A lysine on a helix was the most distinctive residue of this site, a lone positive charge among acidic and hydrophobic neighbours. It belonged to our target, a RelE/ParE family toxin of a type II toxin-antitoxin system from the Parcubacteria group.

The target sequence: MNIIRTDDFESSFLKLPLEIQRLYSTQAKRFRENWRDPRLHIKKVRGLAHVFSFRITRRYRVLFYFQNAETAIFFDVDHRKDVYE

The starting antibody Fv: VH: EVQLQESGPSLVKPSQTLSLTCSVTGDSISSGLWSWIRKFPGNKLEYMGYINDAGSTYYHPSLKSRISITRDTSKNQYYLQLNSVTTEDTATYYCARAILRYWGQGTSVTVSS VL: DIVLTQSPATLSVTPGDSVSLSCRASQSVIVLLHWYQQKSHESPRLLIKYAAIRLSGIPSRFSGSGSGTDFTLSINSVETEDFGMYFCQQTVSTLKTFGGGTKLEIK

Predicted complex (target, then binder):
Amino acid sequence: MNIIRTDDFESSFLKLPLEIQRLYSTQAKRFRENWRDPRLHIKKVRGLAHVFSFRITRRYRVLFYFQNAETAIFFDVDHRKDVYE
Amino acid sequence: EVQLQESGPSLVKPSQTLSLTCSVTGDSISSGLWSWIRKFPGNKLEYMGYINDAGSTYYHPSLKSRISITRDTSKNQYYLQLNSVTTEDTATYYCARAILRYWGQGTSVTVSS
Amino acid sequence: DIVLTQSPATLSVTPGDSVSLSCRASQSVIVLLHWYQQKSHESPRLLIKYAAIRLSGIPSRFSGSGSGTDFTLSINSVETEDFGMYFCQQTVSTLKTFGGGTKLEIK
């Protein structure tokens, strides 16, 4: 799976705690190898058509959509409480 | 709390350069997307561009030849420079952080002889 | 450029009415569409992000829906404080364009 990260994703990513940035790298590698890896905890995001999330930790997730069968677009990463507020 | 405040002249003569400052508190401008937006008479919004965490910029294609967005991370300020202004550049100018959750109060700029 | 077309341009209503504001994109923006309110003498205020996520502190009478090219902001039982301009914005592209706005005014 190819990953493209938007400018908004990059901005949000750099504001994350450094520990979360490091854990993201592990999860991003898993996503590239097999986006269906159960350790990602892929979910369809309720109320957001075509949007999925994968877990960095219980509190942080990446929001993405599939551009096509081979490419995913990462457009946000944040604390789970902030997504619903 | 993140706060943004625009400052600069309210009146600029045609052909001169418009220069504005955005002063930021509650967050560091060394990370994030820091934008300039303007609202024309008639309530039309235009996204002008941004400066990012790496100091790289993006500009609206119609402004690319006359716009510059810069920053001074030691002052926690970023700047708009718009060259060769005309009366069509008369607008309220805002600084804002992406996704435009935080906005400055806006500063009204008139371009007139 | 992704063009966002808002309709109607002006919407005249009585407080207590329920209304829907339309935003249509020239190409798919998925759900990377956001709604702002701007009252007189104020800066724009983000109401809804990602088509449907209401921000904290925004009254529950505001809701957003849609995906792809067709989006709606709904206000159930308009209050007097709701009059002003409403803008949509997309962030799927680097050039983060705005719609032309809908003015919500008292009838």

All the structures and binding effects here were computed, so however plausible they look, they remain predictions. Numbering runs sequentially along each chain. I'll mark antibody residues as heavy or light, and the other residues belong to the target.

At the outset, the heavy chain lay along the helical stretch from Asp7 to Lys15, with heavy Asp27 salt-bridged to that lysine. The light chain covered Leu48 in a loop and Tyr65, Phe75 and Asp76 in the strands. A script chose the edits, and each step was compared with the baseline, the best design up to that point.

## Step 1: light position 50

We began with light Tyr50→Ile in CDR-L2, where the tyrosine packed against Leu48, Phe75 and Asp76 and hydrogen-bonded to Asp76. The variant ranked far lower. Isoleucine kept Leu48 and Phe75 but lost Asp76 altogether. With no polar group, it could not answer that carboxylate, which probably accounted for much of the drop.

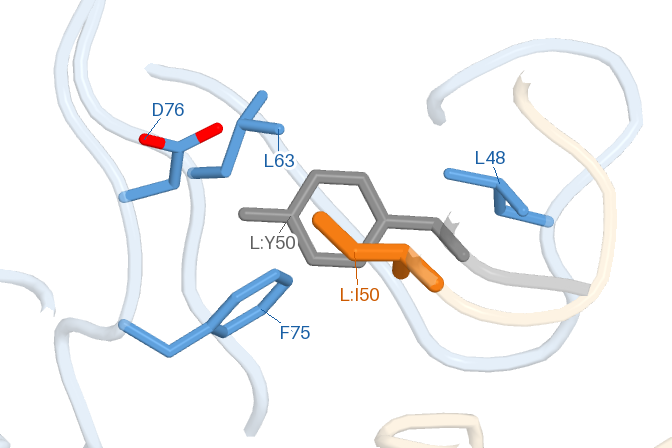
Light Tyr50→Ile beside Leu48, Phe75 and Asp76, with the old side chain gray, the new one orange and target residues blue. In every panel, a dashed line is a polar contact in that particular model; the text follows the consensus of the predictions, so the two can differ.

## Step 2: light position 53

Light Ile53→Ala shortened a side chain in the same loop that rested on Leu48. This was predicted to be neutral. Alanine left Leu48 and only grazed Val83, so the original contact apparently contributed little.

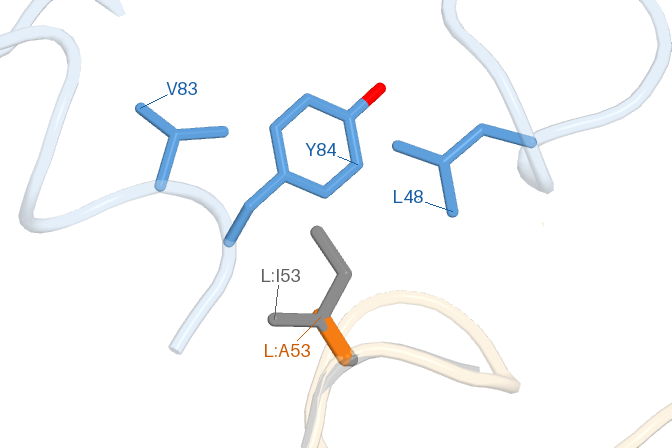
Light Ile53→Ala near Leu48, Val83 and Tyr84.

## Step 3: light position 50

Light Tyr50→Trp put a larger ring in place of the tyrosine that bonded to Asp76. It was predicted to bind worse. Tryptophan covered Leu48, Phe75 and Asp76 and even reached Leu63, but the hydrogen bond was gone. Extra surface, it seems, was no substitute for a well-placed donor.

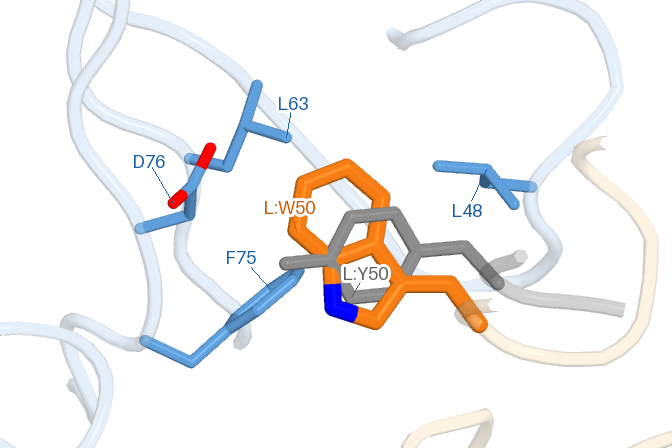
Light Tyr50→Trp among Leu48, Leu63, Phe75 and Asp76.

## Step 4: heavy position 99

In CDR-H3, heavy Ile99→Pro replaced a residue with no steady target contact. The edit was predicted to improve binding and became part of the baseline. Proline merely brushed Ser11 and Ser12, and light Val31 slipped off Leu48, so contacts did not explain the gain. Perhaps proline's restricted backbone held this short loop in a useful shape.

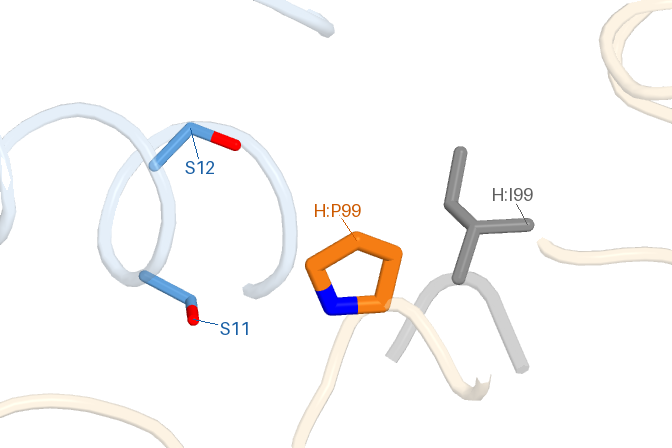
Heavy Ile99→Pro next to Ser11 and Ser12.

## Step 5: heavy 33 and light 91

Next came heavy Leu33→Ala + light Thr91→Ile. The leucine in CDR-H1 lay against Asp7 and Ser11, while the threonine in CDR-L3 skimmed Asp8. Together they were predicted to be strongly deleterious. Alanine hardly reached Ser11, isoleucine still only skimmed Asp8, and Lys15 lost its backbone hydrogen bond with heavy Ser31 and its packing with heavy Arg97. A loosened hold on the helix was a likely cause, though neither edit was tested alone.

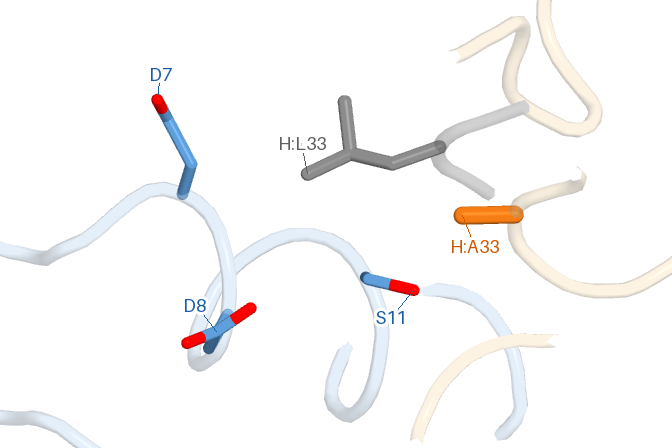
Heavy Leu33→Ala facing Asp7, Asp8 and Ser11.

## Step 6: heavy position 53

Heavy Asp53→Asn removed the charge from a CDR-H2 residue that leaned on Leu14. The ranking stayed about level. Asparagine, nearly the same shape, leaned there too, suggesting that the contact did not depend on charge.

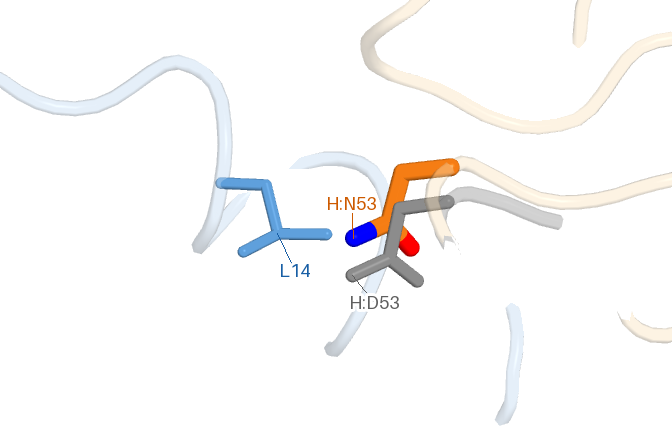
Heavy Asp53→Asn against Leu14.

## Step 7: light position 94

With light Thr94→Trp, a CDR-L3 residue just within reach of Asp7 became much bulkier. Predicted binding hardly moved. The ring found no steady partner, while light Val31 regained Leu48 and light Lys96 lost a salt bridge to Asp7. The added bulk apparently had nothing to fill.

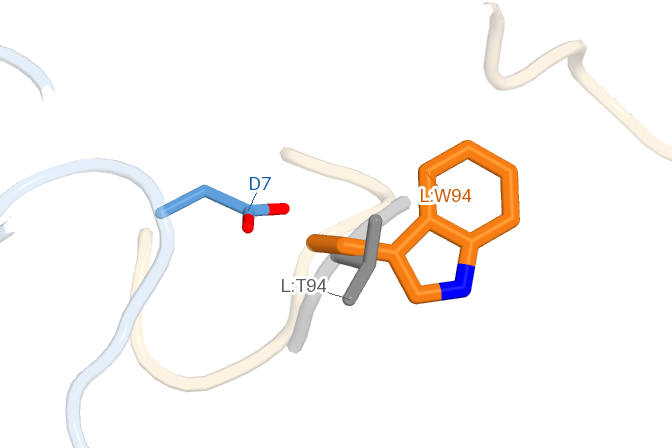
Light Thr94→Trp near Asp7.

## Step 8: light position 53

Light Ile53→Val trimmed the side chain resting on Leu48 by a single carbon. It ranked about the same. Valine preserved the contact, but since alanine had done as well without it, this position looked permissive.

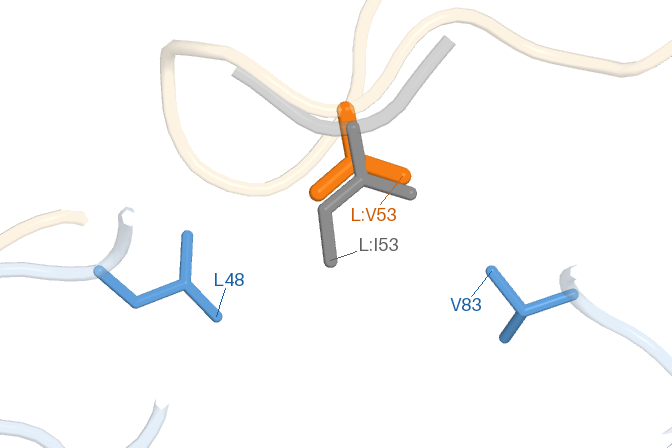
Light Ile53→Val with Leu48 and Val83.

## Step 9: light position 56

Light Ser56→His changed a CDR-L2 residue that had only a glancing contact with Glu85. The prediction was neutral. Histidine came no more firmly onto Glu85, and was probably too peripheral to matter. Elsewhere, heavy Arg97 stopped packing on Lys15.

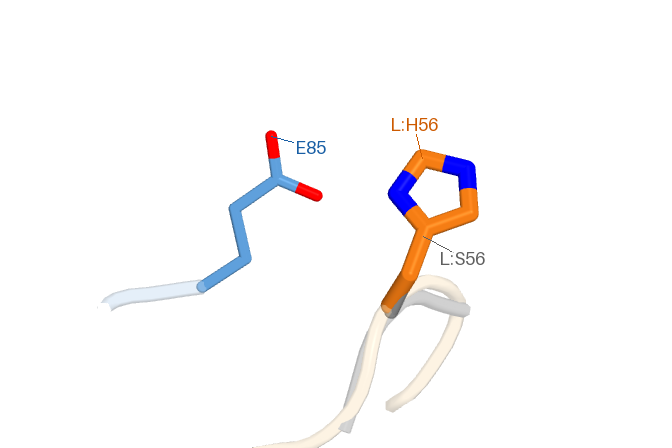
Light Ser56→His near Glu85.

## Step 10: light position 91

Light Thr91→Ser took a methyl group off the residue skimming Asp8. This design ranked higher and became the baseline. Serine itself still only skimmed Asp8, and the differences appeared across the way: heavy Ser31 now packed on Leu14, heavy Leu33 on Glu10 and heavy Pro99 on Asp8, although heavy Arg97 came off Lys15. The smaller side chain may have let the heavy loops settle against the helix.

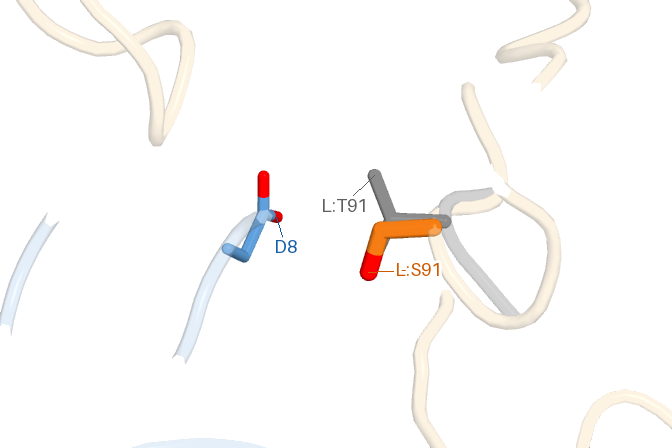
Light Thr91→Ser beside Asp8.

## Step 11: heavy positions 32 and 33

Heavy Gly32→Ala + heavy Leu33→Tyr altered two neighbours in CDR-H1. The glycine lightly touched Ser11, Leu14 and Lys15. The leucine packed on Asp7, Glu10 and Ser11, with a backbone hydrogen bond to Ser11.

The pair was predicted to bind better, and both were carried forward. Alanine touched the target as lightly as glycine had, while tyrosine kept the leucine's contacts and extended to Leu14. Heavy Ser31 gave up Leu14, and heavy Ser28 lost a backbone hydrogen bond to Lys15. The ring may have covered more helix, or alanine may have steadied the loop; we could not divide the credit.

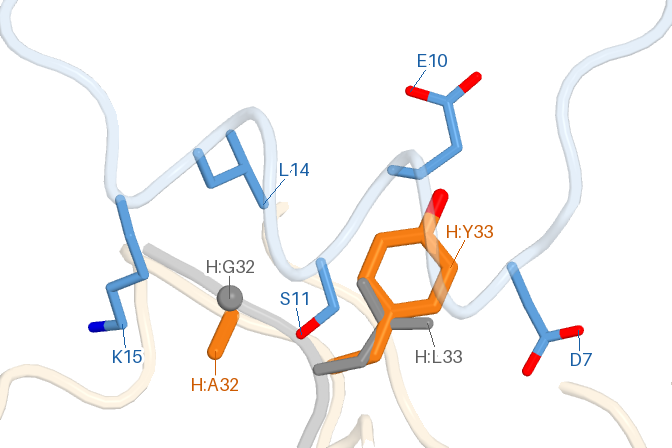
Heavy Gly32→Ala + heavy Leu33→Tyr along Asp7, Glu10, Ser11, Leu14 and Lys15.

## Step 12: heavy 53 and light 29

Heavy Asp53→Asn + light Val29→Ile revisited the aspartate on Leu14, along with a CDR-L1 valine that had no steady target contact. The ranking was essentially unchanged. Asparagine again sat on Leu14 and isoleucine stayed out of the interface, as we might expect from such conservative swaps.

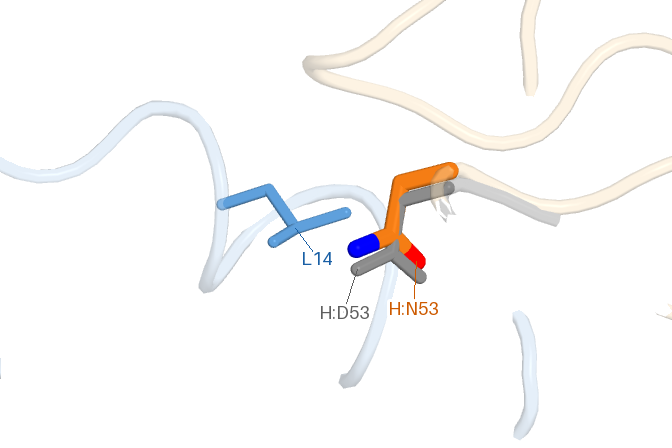
Heavy Asp53→Asn alongside Leu14.

## Step 13: light position 92

Light Val92→Thr introduced a hydroxyl where CDR-L3 grazed Tyr65. It was predicted neither to help nor to hurt. Threonine made no lasting contact, and there had presumably been little to lose.

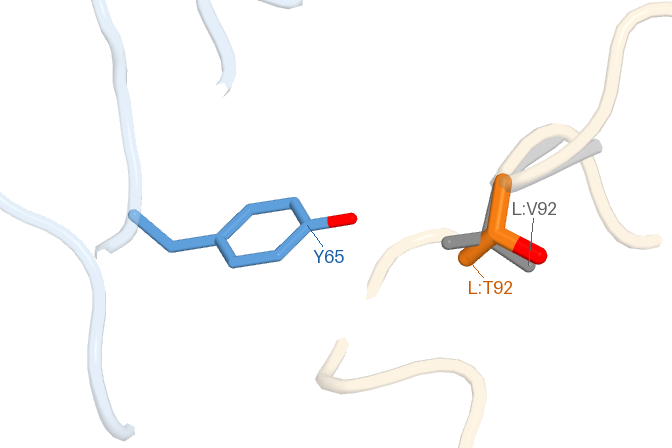
Light Val92→Thr near Tyr65.

## Step 14: heavy position 33

Heavy Tyr33→Asp exchanged the ring spanning Asp7, Glu10, Ser11 and Leu14 for a short acid. Predicted binding was severely impaired. The complex could not be modelled with confidence, so there were no new contacts to trust. Still, lost coverage and a negative charge close to Asp7 and Glu10 made a plausible explanation.

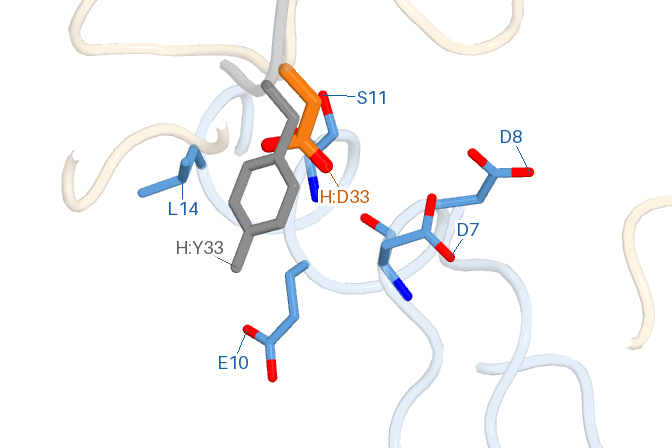
Heavy Tyr33→Asp, laid onto the earlier design's pose, with Asp7, Asp8, Glu10, Ser11 and Leu14.

## Step 15: light position 50

Light Tyr50→His offered a smaller polar ring where tyrosine met Leu48, Phe75 and Asp76. The variant ranked about level with the baseline. Histidine let go of Leu48 but kept Phe75 and the hydrogen bond to Asp76. Light Lys49 gained salt bridges to Asp76 and Asp78, while light Lys96 lost its bridge to Asp8 and CDR-L1 lost packing on the target's Ala49 and His50.

Now compare the replacements. Isoleucine and tryptophan lacked the Asp76 bond and fell, whereas histidine kept it and held level. That pointed to the bond, though the new salt bridges may also have compensated.

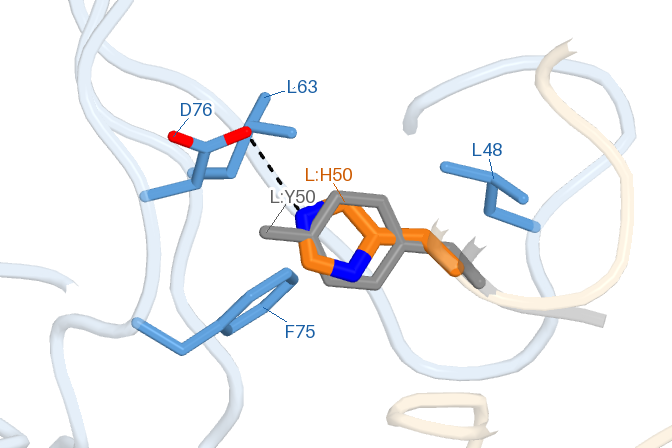
Light Tyr50→His among Leu48, Leu63, Phe75 and Asp76.

## Step 16: heavy 31 and light 32

In heavy Ser31→Ala + light Leu32→Phe, the serine had a backbone hydrogen bond to Lys15, and the leucine nestled against Tyr65 and Phe75. The combination ranked much lower. Both new residues kept those contacts, but light Tyr50 switched its hydrogen bond from Asp76 to the Phe75 backbone, and CDR-L1 came off the target's Ala49 and His50. The bulkier phenylalanine may have displaced its neighbours, although a cost from losing the serine hydroxyl could not be excluded.

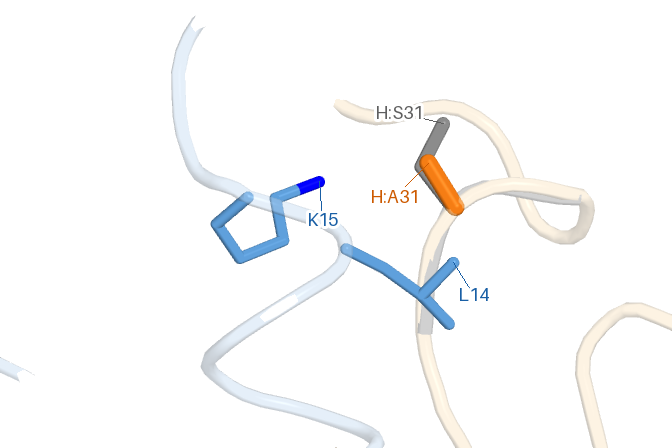
Heavy Ser31→Ala beside Leu14 and Lys15.

## Step 17: heavy 32 and light 32

Heavy Ala32→Ser + light Leu32→His made two positions polar: the alanine brushing Ser11, Leu14 and Lys15, and the leucine against Tyr65 and Phe75. The pair was predicted to be deleterious. Yet serine bonded to the Ser11 backbone and packed on Lys15, and histidine kept its packing and bonded to Tyr65. Other contacts shifted both ways, with heavy Tyr33 losing Leu14 and heavy Tyr50 losing Asp7. The new bonds perhaps failed to repay the burial of polar groups, but neither edit could be singled out.

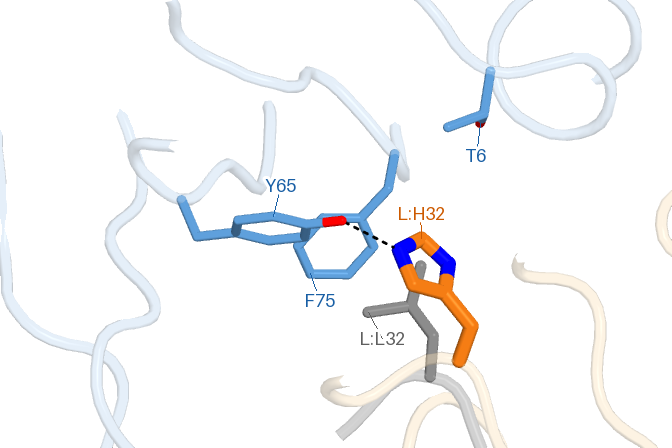
Light Leu32→His with Thr6, Tyr65 and Phe75.

## What the predictions favored

The best design was the one from step 11, carrying heavy Gly32→Ala + heavy Leu33→Tyr + heavy Ile99→Pro + light Thr91→Ser. It ranked far higher than the start, and its interface was predicted with confidence.

The final sequence: VH: EVQLQESGPSLVKPSQTLSLTCSVTGDSISSAYWSWIRKFPGNKLEYMGYINDAGSTYYHPSLKSRISITRDTSKNQYYLQLNSVTTEDTATYYCARAPLRYWGQGTSVTVSS VL: DIVLTQSPATLSVTPGDSVSLSCRASQSVIVLLHWYQQKSHESPRLLIKYAAIRLSGIPSRFSGSGSGTDFTLSINSVETEDFGMYFCQQSVSTLKTFGGGTKLEIK

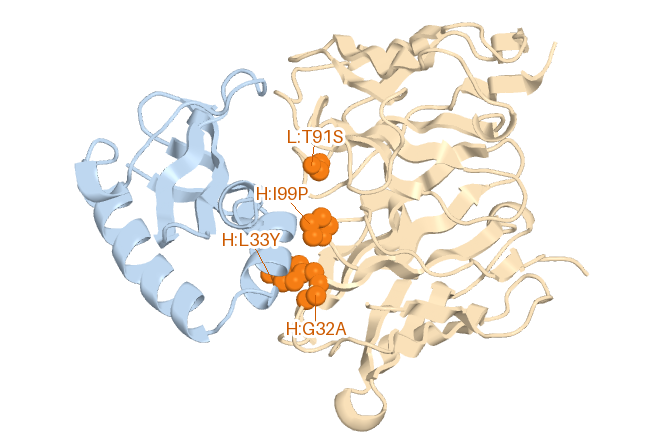
The final complex, with the target pale blue, the binder pale orange and side chains that differ from the start as orange spheres.

So what did this target want? Along the helix, the predictions favored a large, uncharged side chain at heavy 33, with tyrosine beside heavy Ala32 the best combination tried. They also favored proline at heavy 99 and a small serine at light 91. Around these, heavy Asp27 paired with Lys15 and light Lys96 with Asp7 and Asp8, though neither was edited.

On the strands, they favored a ring at light 50 able to hydrogen-bond to Asp76, either tyrosine or histidine, and leucine at light 32 against Tyr65 and Phe75. Heavy 53 and light 29, 53, 56, 92 and 94 tolerated what was tried without any predicted gain.

The things to avoid were an acid at heavy 33 and any light 50 residue that gave up the Asp76 bond. On the weaker evidence of paired edits, the predictions also argued against shrinking heavy 33 to alanine or putting a ring at light 32.